# Fitting a nanobody to a phospholipase D family protein

A glutamate sits on a strand of this target, its negative charge close to a helix lined with glutamines and hydrophobic side chains. The protein is a phospholipase D family member from Betaproteobacteria, possibly just one domain of it, and the binder is a nanobody.

Target sequence: PDGGAEALVLKAIGAARSSMRVAAYSFTSPPVTRALLAAKRRGVNVAVVVDDKGNRAKSSKQALNLLVNAGIPTRTIDAYAIHHDKYLVIDAEHVETGSFNYSASAASRNSENVIVVWNNPQLASRYLTHWQSRFDQGTPYR

Starting nanobody: QVQLVESGGGLVQVGGSLRLSCVVSGSVSDIIIQGWYRQAPGKRREMVADILKNDITVYAGSVKGRFTISRDNAKKTSYLQMNNVKPEDTGVYYCRLWSLNTYWGQGTQVTVSS

Modelled complex:
Amino acid sequence: PDGGAEALVLKAIGAARSSMRVAAYSFTSPPVTRALLAAKRRGVNVAVVVDDKGNRAKSSKQALNLLVNAGIPTRTIDAYAIHHDKYLVIDAEHVETGSFNYSASAASRNSENVIVVWNNPQLASRYLTHWQSRFDQGTPYR
Amino acid sequence: QVQLVESGGGLVQVGGSLRLSCVVSGSVSDIIIQGWYRQAPGKRREMVADILKNDITVYAGSVKGRFTISRDNAKKTSYLQMNNVKPEDTGVYYCRLWSLNTYWGQGTQVTVSS
């Protein structure tokens, strides 16, 4: 509720220079969506995978449509009971992870934690491998 | 449409050197990682070396100090220089290219003999 988790997530997105891979459960947040769009406009190679069932509400569809309309490859995954991952891999070097769903509830009502591990390409590579497996199993969001 | 072709594999004596090459044909935009992986009989495919877009390199602990990854963007080629090879380096070596999708080569056999 203090906004520290969201602020750190937004700082991490803002730091992206070349690539970003996003895994999410519930994805509804307007500030996070705007940050990803801004990264795309900067030329950052952005791609997103989110849970299918957790993103069927109108607010999720609006957020995901904005990403797709901006040319961001976006997929939903239903191969697992819940795709509960919440992380960013940035520039193949940095990882943001924690409990924070990219949603208004996580920003304002929930107790959340987030960490960013900067400059750890070995960790980032392990997260990218995980991300790629989930993205490959996903269905393009239309 | 995108193909990765490895070359340079073969038989090498323990302690020797070998240089693998991977040429990318076709058009791939926004490459984020180029890398080399290997698979020994009966084992899973494992990372050997990666080179990131900004030239940061990452090595498996078992090859650090002995192997060097590099690339020549003008030739669309990555290289794996293998020095002081050991029997446990025997396996099929695959180059990997990571963009939005992951692309793999068909593999080249490296056999380390005593």

Numbering runs sequentially along each chain, with no antibody scheme. Nothing here is measured: the structures are predictions, and each mutation's effect is inferred from the modelled interface. Every step modifies the current lead, the best design so far, and is compared with it.

## 1. What do V58Y and W98L do together?

The binder's V58, in CDR2, rests against the target's P121 and Q122. Its W98, in CDR3, lies on helix residues L128, T129 and Q132, hydrogen bonding to Q132.

Result: The pair is predicted to destabilize the complex greatly, and no reliable pose emerges. Tyrosine may crowd the helix, and leucine's side chain cannot hydrogen bond, but the two effects cannot be separated.

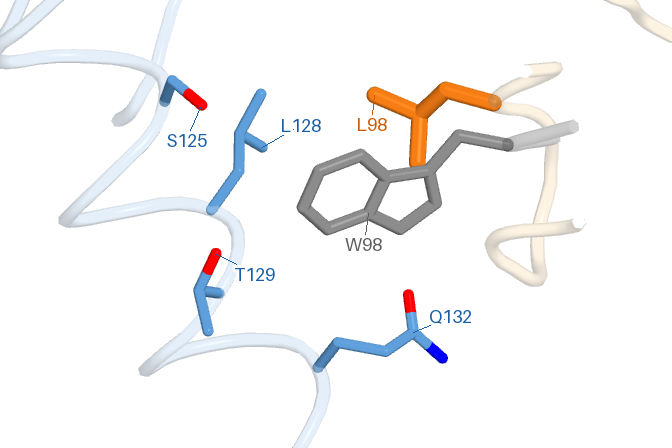
W98L beside target S125, L128, T129 and Q132, with the old side chain gray, the new one orange and target residues blue. Only one of the repeated predictions is pictured each time, with dashes for its possible hydrogen bonds; the discussion ignores those that don't recur across predictions.

## 2. How does W98T fare alone?

This time only the tryptophan lying across L128, T129 and Q132 changes, becoming a small, polar threonine.

Result: Predicted affinity is lower, and the model cannot place the binder confidently. Threonine can hydrogen bond, but is probably too short to reach Q132.

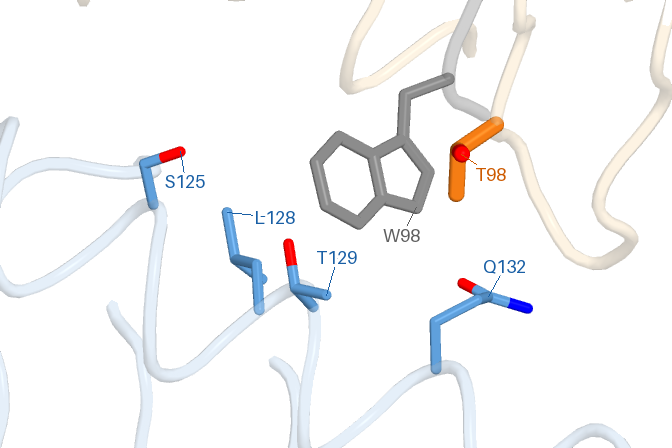
W98T with target S125, L128, T129 and Q132.

## 3. What happens with I56R?

In CDR2, the binder's hydrophobic I56 leans on the target's glutamate, E93.

Result: Predicted binding is improved, and I56R enters the current lead. The arginine forms a salt bridge with E93, hydrogen bonds to the backbone of N119, and packs against N119 and P121. A long, positive side chain likely suits this acidic spot better than a hydrocarbon does.

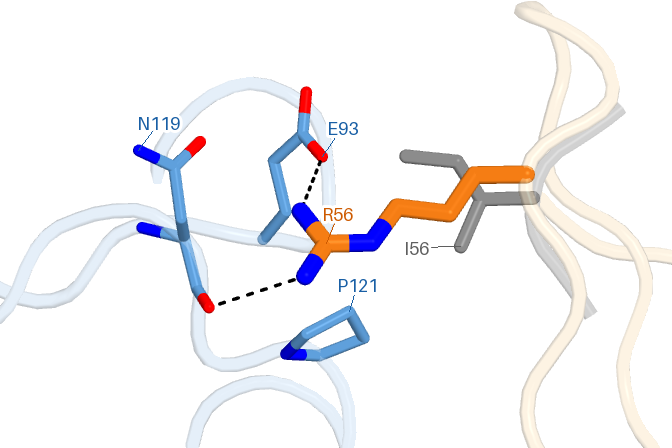
I56R with target E93, N119 and P121.

## 4. What does W98V change?

In the current lead, W98 covers L128 and T129 and hydrogen bonds to Q132. Valine is much smaller and has no polar group.

Result: By the model, this variant is less likely to bind, and its pose is uncertain. Valine presumably gives up the hydrogen bond with little to offer in return.

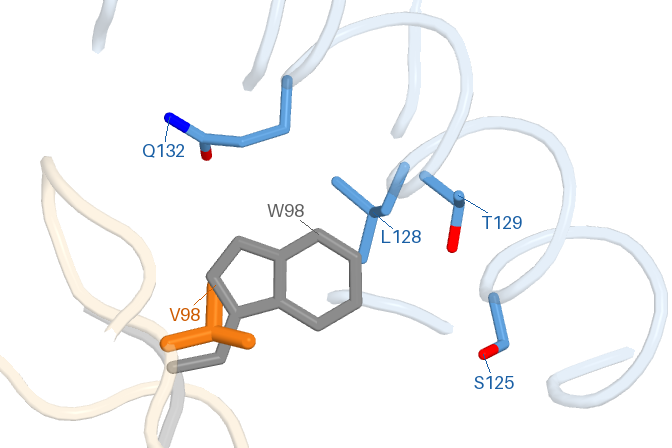
W98V with target S125, L128, T129 and Q132.

## 5. How does the interface respond to L52I?

The binder's L52, in CDR2, nestles among the target's A92, E93 and P121. Isoleucine is the same size but branches nearer the backbone.

Result: Predicted affinity is far lower, with no dependable pose. This spot appears to be sensitive to shape as well as hydrophobicity.

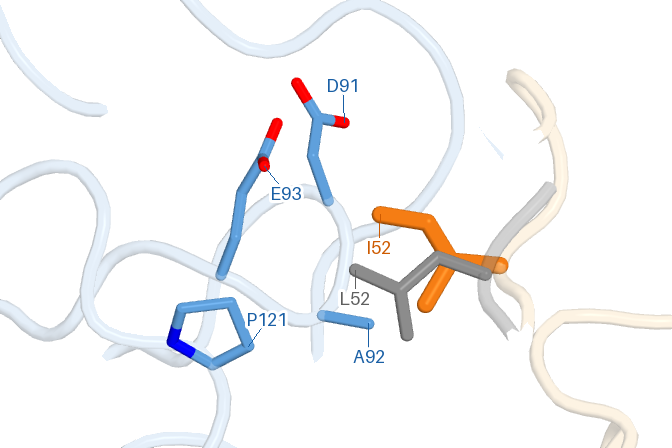
L52I with target D91, A92, E93 and P121.

## 6. What is the effect of R56F?

Phenylalanine replaces the arginine that pairs with E93 and reaches N119 and P121.

Result: Predicted binding is sharply reduced, and the model finds no convincing arrangement. The ring can make neither the salt bridge nor the hydrogen bond, and its bulk may fit poorly beside the glutamate.

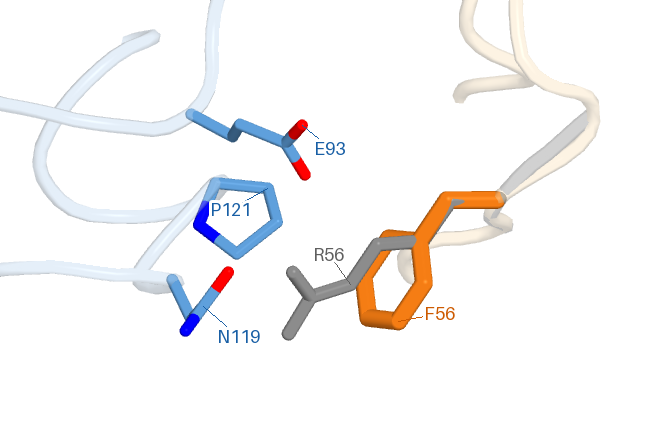
R56F, laid onto the earlier design's pose, with target E93, N119 and P121.

## 7. What about I32V with Y59F?

The binder's I32, in CDR1, only grazes S19, R21, A92 and L128. Its Y59, in CDR2, makes a backbone hydrogen bond to Q122.

Result: The variant is much less likely to bind, by the model, and has no trustworthy pose. The contacts do not explain so large a drop, since phenylalanine could keep a backbone bond. Neither mutation can be singled out.

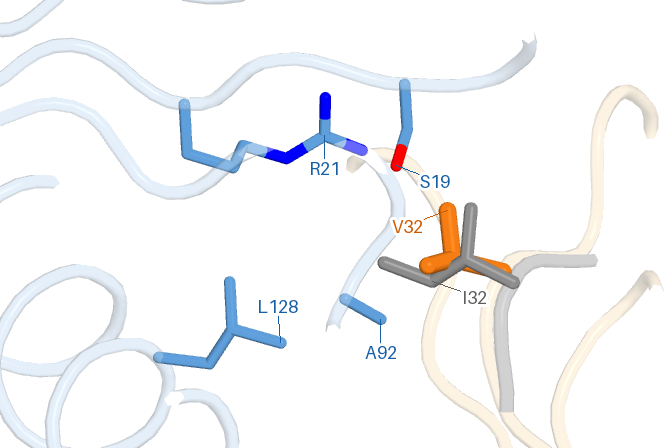
I32V with target S19, R21, A92 and L128.

## 8. What follows from N54G and R56I?

Both CDR2 residues engage the target's E93, N54 by a hydrogen bond and R56 by a salt bridge. Position 56 returns to its original isoleucine.

Result: These mutations are predicted to destabilize the complex severely, leaving the pose unresolved. Removing both polar partners of E93 is a plausible cause, though glycine may also loosen the loop.

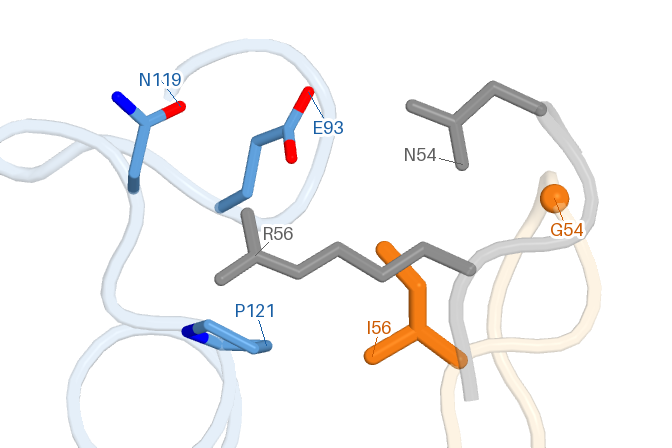
R56I and N54G with target E93, N119 and P121.

## 9. Where does L52F lead?

An aromatic ring replaces the leucine that touches A92, E93 and P121.

Result: Predicted affinity falls steeply, and the binder's placement becomes unreliable. Taken with L52I, this suggests a snug space that accommodates neither extra bulk nor different branching.

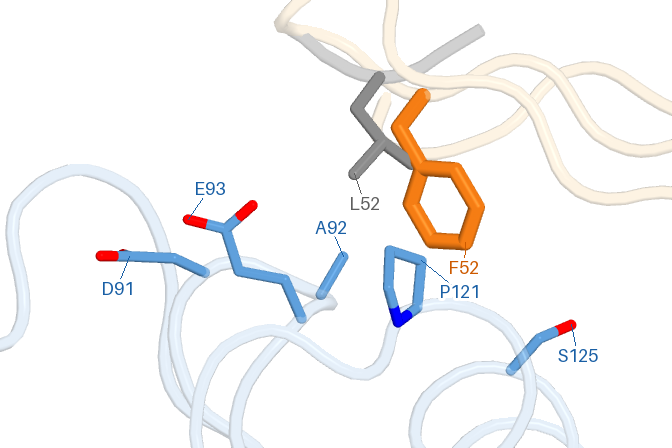
L52F with target D91, A92, E93, P121 and S125.

## 10. Does N54D make a difference?

N54 hydrogen bonds to E93. Aspartate keeps its shape but trades the amide for a carboxylate.

Result: Predicted binding is greatly reduced, with no well-defined pose. The likely reason is that a hydrogen bond donor has become a negative charge facing another negative charge.

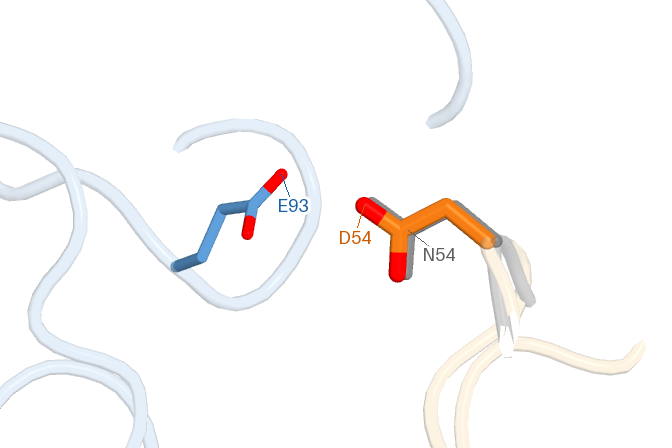
N54D, laid onto the earlier design's pose, with target E93.

## 11. What does D30Y do in CDR1?

The binder's D30 touches the target's N45 and hydrogen bonds to it.

Result: The mutation is predicted to stabilize the complex, so the current lead now carries D30Y and I56R. Tyrosine packs against N45 and S18, and its hydrogen bond goes to the backbone of S18. The larger side chain probably helps by covering more surface while still finding a polar partner.

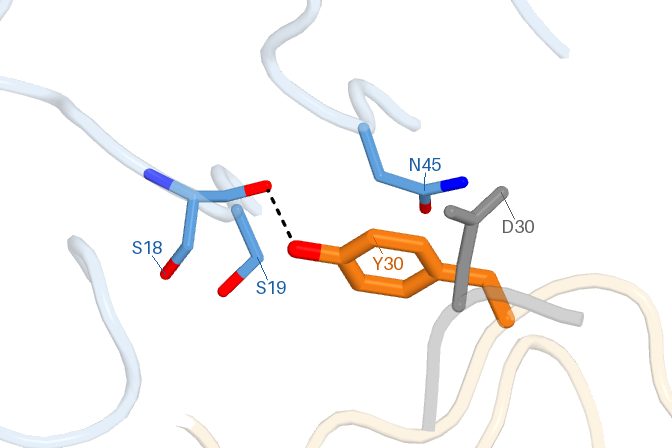
D30Y with target S18, S19 and N45.

## 12. How do Q34M and R56K combine?

The binder's Q34, in CDR1, has no persistent contact with the target. R56 pairs with E93, hydrogen bonds to the N119 backbone and touches P121.

Result: Predicted affinity is lower. Lysine keeps the salt bridge but loses N119 and P121, while M34 also makes no lasting contact. The lost contacts may account for the drop, although an indirect effect of methionine remains possible.

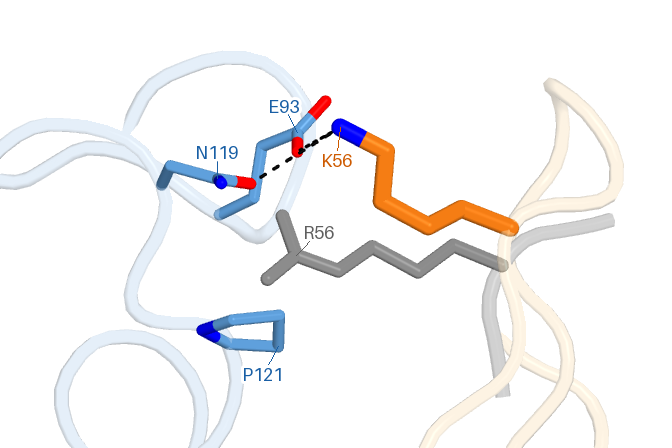
R56K with target E93, N119 and P121.

## 13. How does L52I behave alongside Y30?

The mutation from step 5 returns on the updated lead, where L52 still touches A92, E93 and P121.

Result: Predicted binding is again reduced, though less drastically. Isoleucine keeps A92 and E93 but misses P121, and the neighbouring N54 loses its hydrogen bond to E93. The altered branching seems to disturb how CDR2 sits.

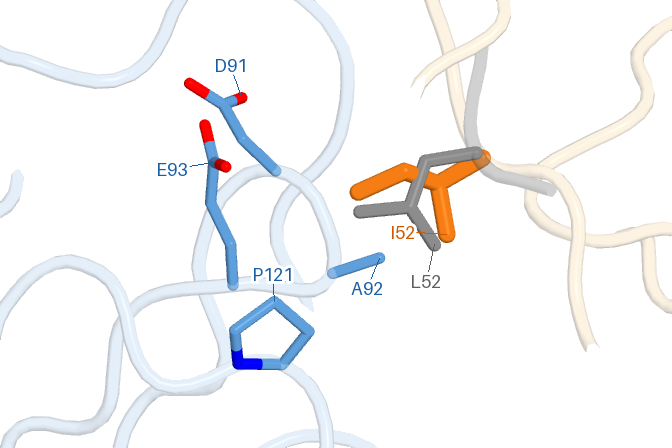
L52I with target D91, A92, E93 and P121.

## 14. What comes of N101Y?

In CDR3, the binder's N101 only brushes the target's Q132.

Result: The model rates this variant more likely to bind, and N101Y joins the current lead. Tyrosine hydrogen bonds to the target's R75, probably because it spans a gap that asparagine cannot.

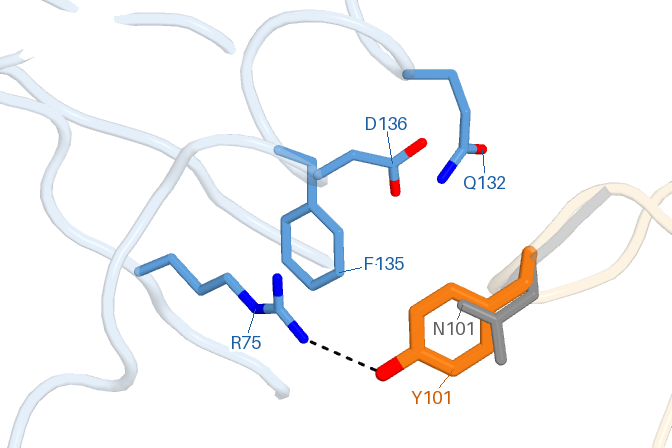
N101Y with target R75, Q132, F135 and D136.

## 15. How do I32M and W98Q play out?

The binder's I32 now packs against L128. W98 lies on L128 and T129 and hydrogen bonds to Q132.

Result: Predicted affinity is higher, and both mutations are kept. M32 packs against S19, R21, A92 and L128, while Q98 retains the bond to Q132 without tryptophan's packing. Elsewhere, Y30 gains contact with S19, L52 slips off E93, and R56 loses its bond to the N119 backbone.

Flexible methionine may fill its space more completely, and glutamine offers a polar reach that leucine, threonine and valine lack. Neither mutation is tested alone, so the credit belongs to the pair.

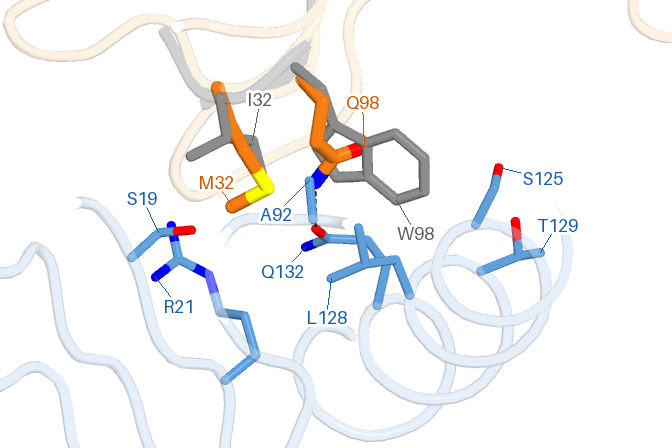
I32M and W98Q with target S19, R21, A92, S125, L128, T129 and Q132.

## 16. What do R56K and V58I do together?

In CDR2, R56 pairs with E93 and touches P121, while V58 rests on P121 and Q122.

Result: The combination is predicted to destabilize the complex, so the current lead stands. Lysine keeps the salt bridge and P121 and adds a hydrogen bond to N119, and I58 touches the same residues as valine. These contacts do not explain the decline, which could stem from either mutation.

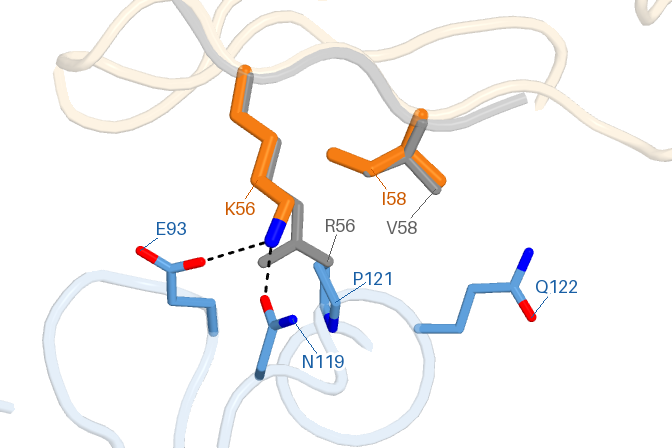
R56K and V58I with target E93, N119, P121 and Q122.

## What this target wants from a binder

The best design comes from step 15 and carries D30Y, I32M, I56R, W98Q and N101Y. Its interface is modelled confidently, and its predicted binding is far better than the starting nanobody's.

Final nanobody: QVQLVESGGGLVQVGGSLRLSCVVSGSVSYIMIQGWYRQAPGKRREMVADILKNDRTVYAGSVKGRFTISRDNAKKTSYLQMNNVKPEDTGVYYCRLQSLYTYWGQGTQVTVSS

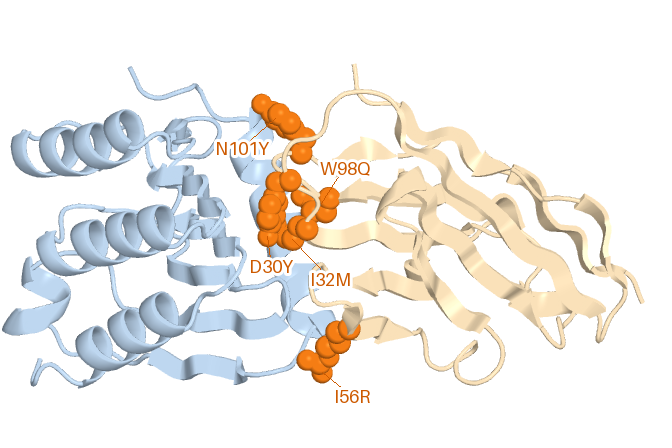
The whole final complex, with the target pale blue, the binder pale orange and side chains that differ from the start as orange spheres.

Around the target's E93, the predictions favor a neutral hydrogen bond donor at binder position 54 and arginine at 56. Nearby, they favor leucine at 52 against A92, with valine at 58 against P121 and Q122.

In CDR3, they favor a side chain at 98 that can hydrogen bond to Q132, either tryptophan or, alongside M32, glutamine. Tyrosine at 101 reaches R75. S99 and L100, never varied, make backbone hydrogen bonds to R21 and Q132, and L100 also packs against P73 and F135.

In CDR1, the favored design has tyrosine at 30 to cover S19 and N45 and bond to S18, and methionine at 32 to pack between the S19 strand and L128.

The predictions argue against a negative charge at 54, phenylalanine at 56, isoleucine or phenylalanine at 52, and short side chains at 98. Lysine at 56 also falls short despite keeping the salt bridge, though it appears only alongside other mutations.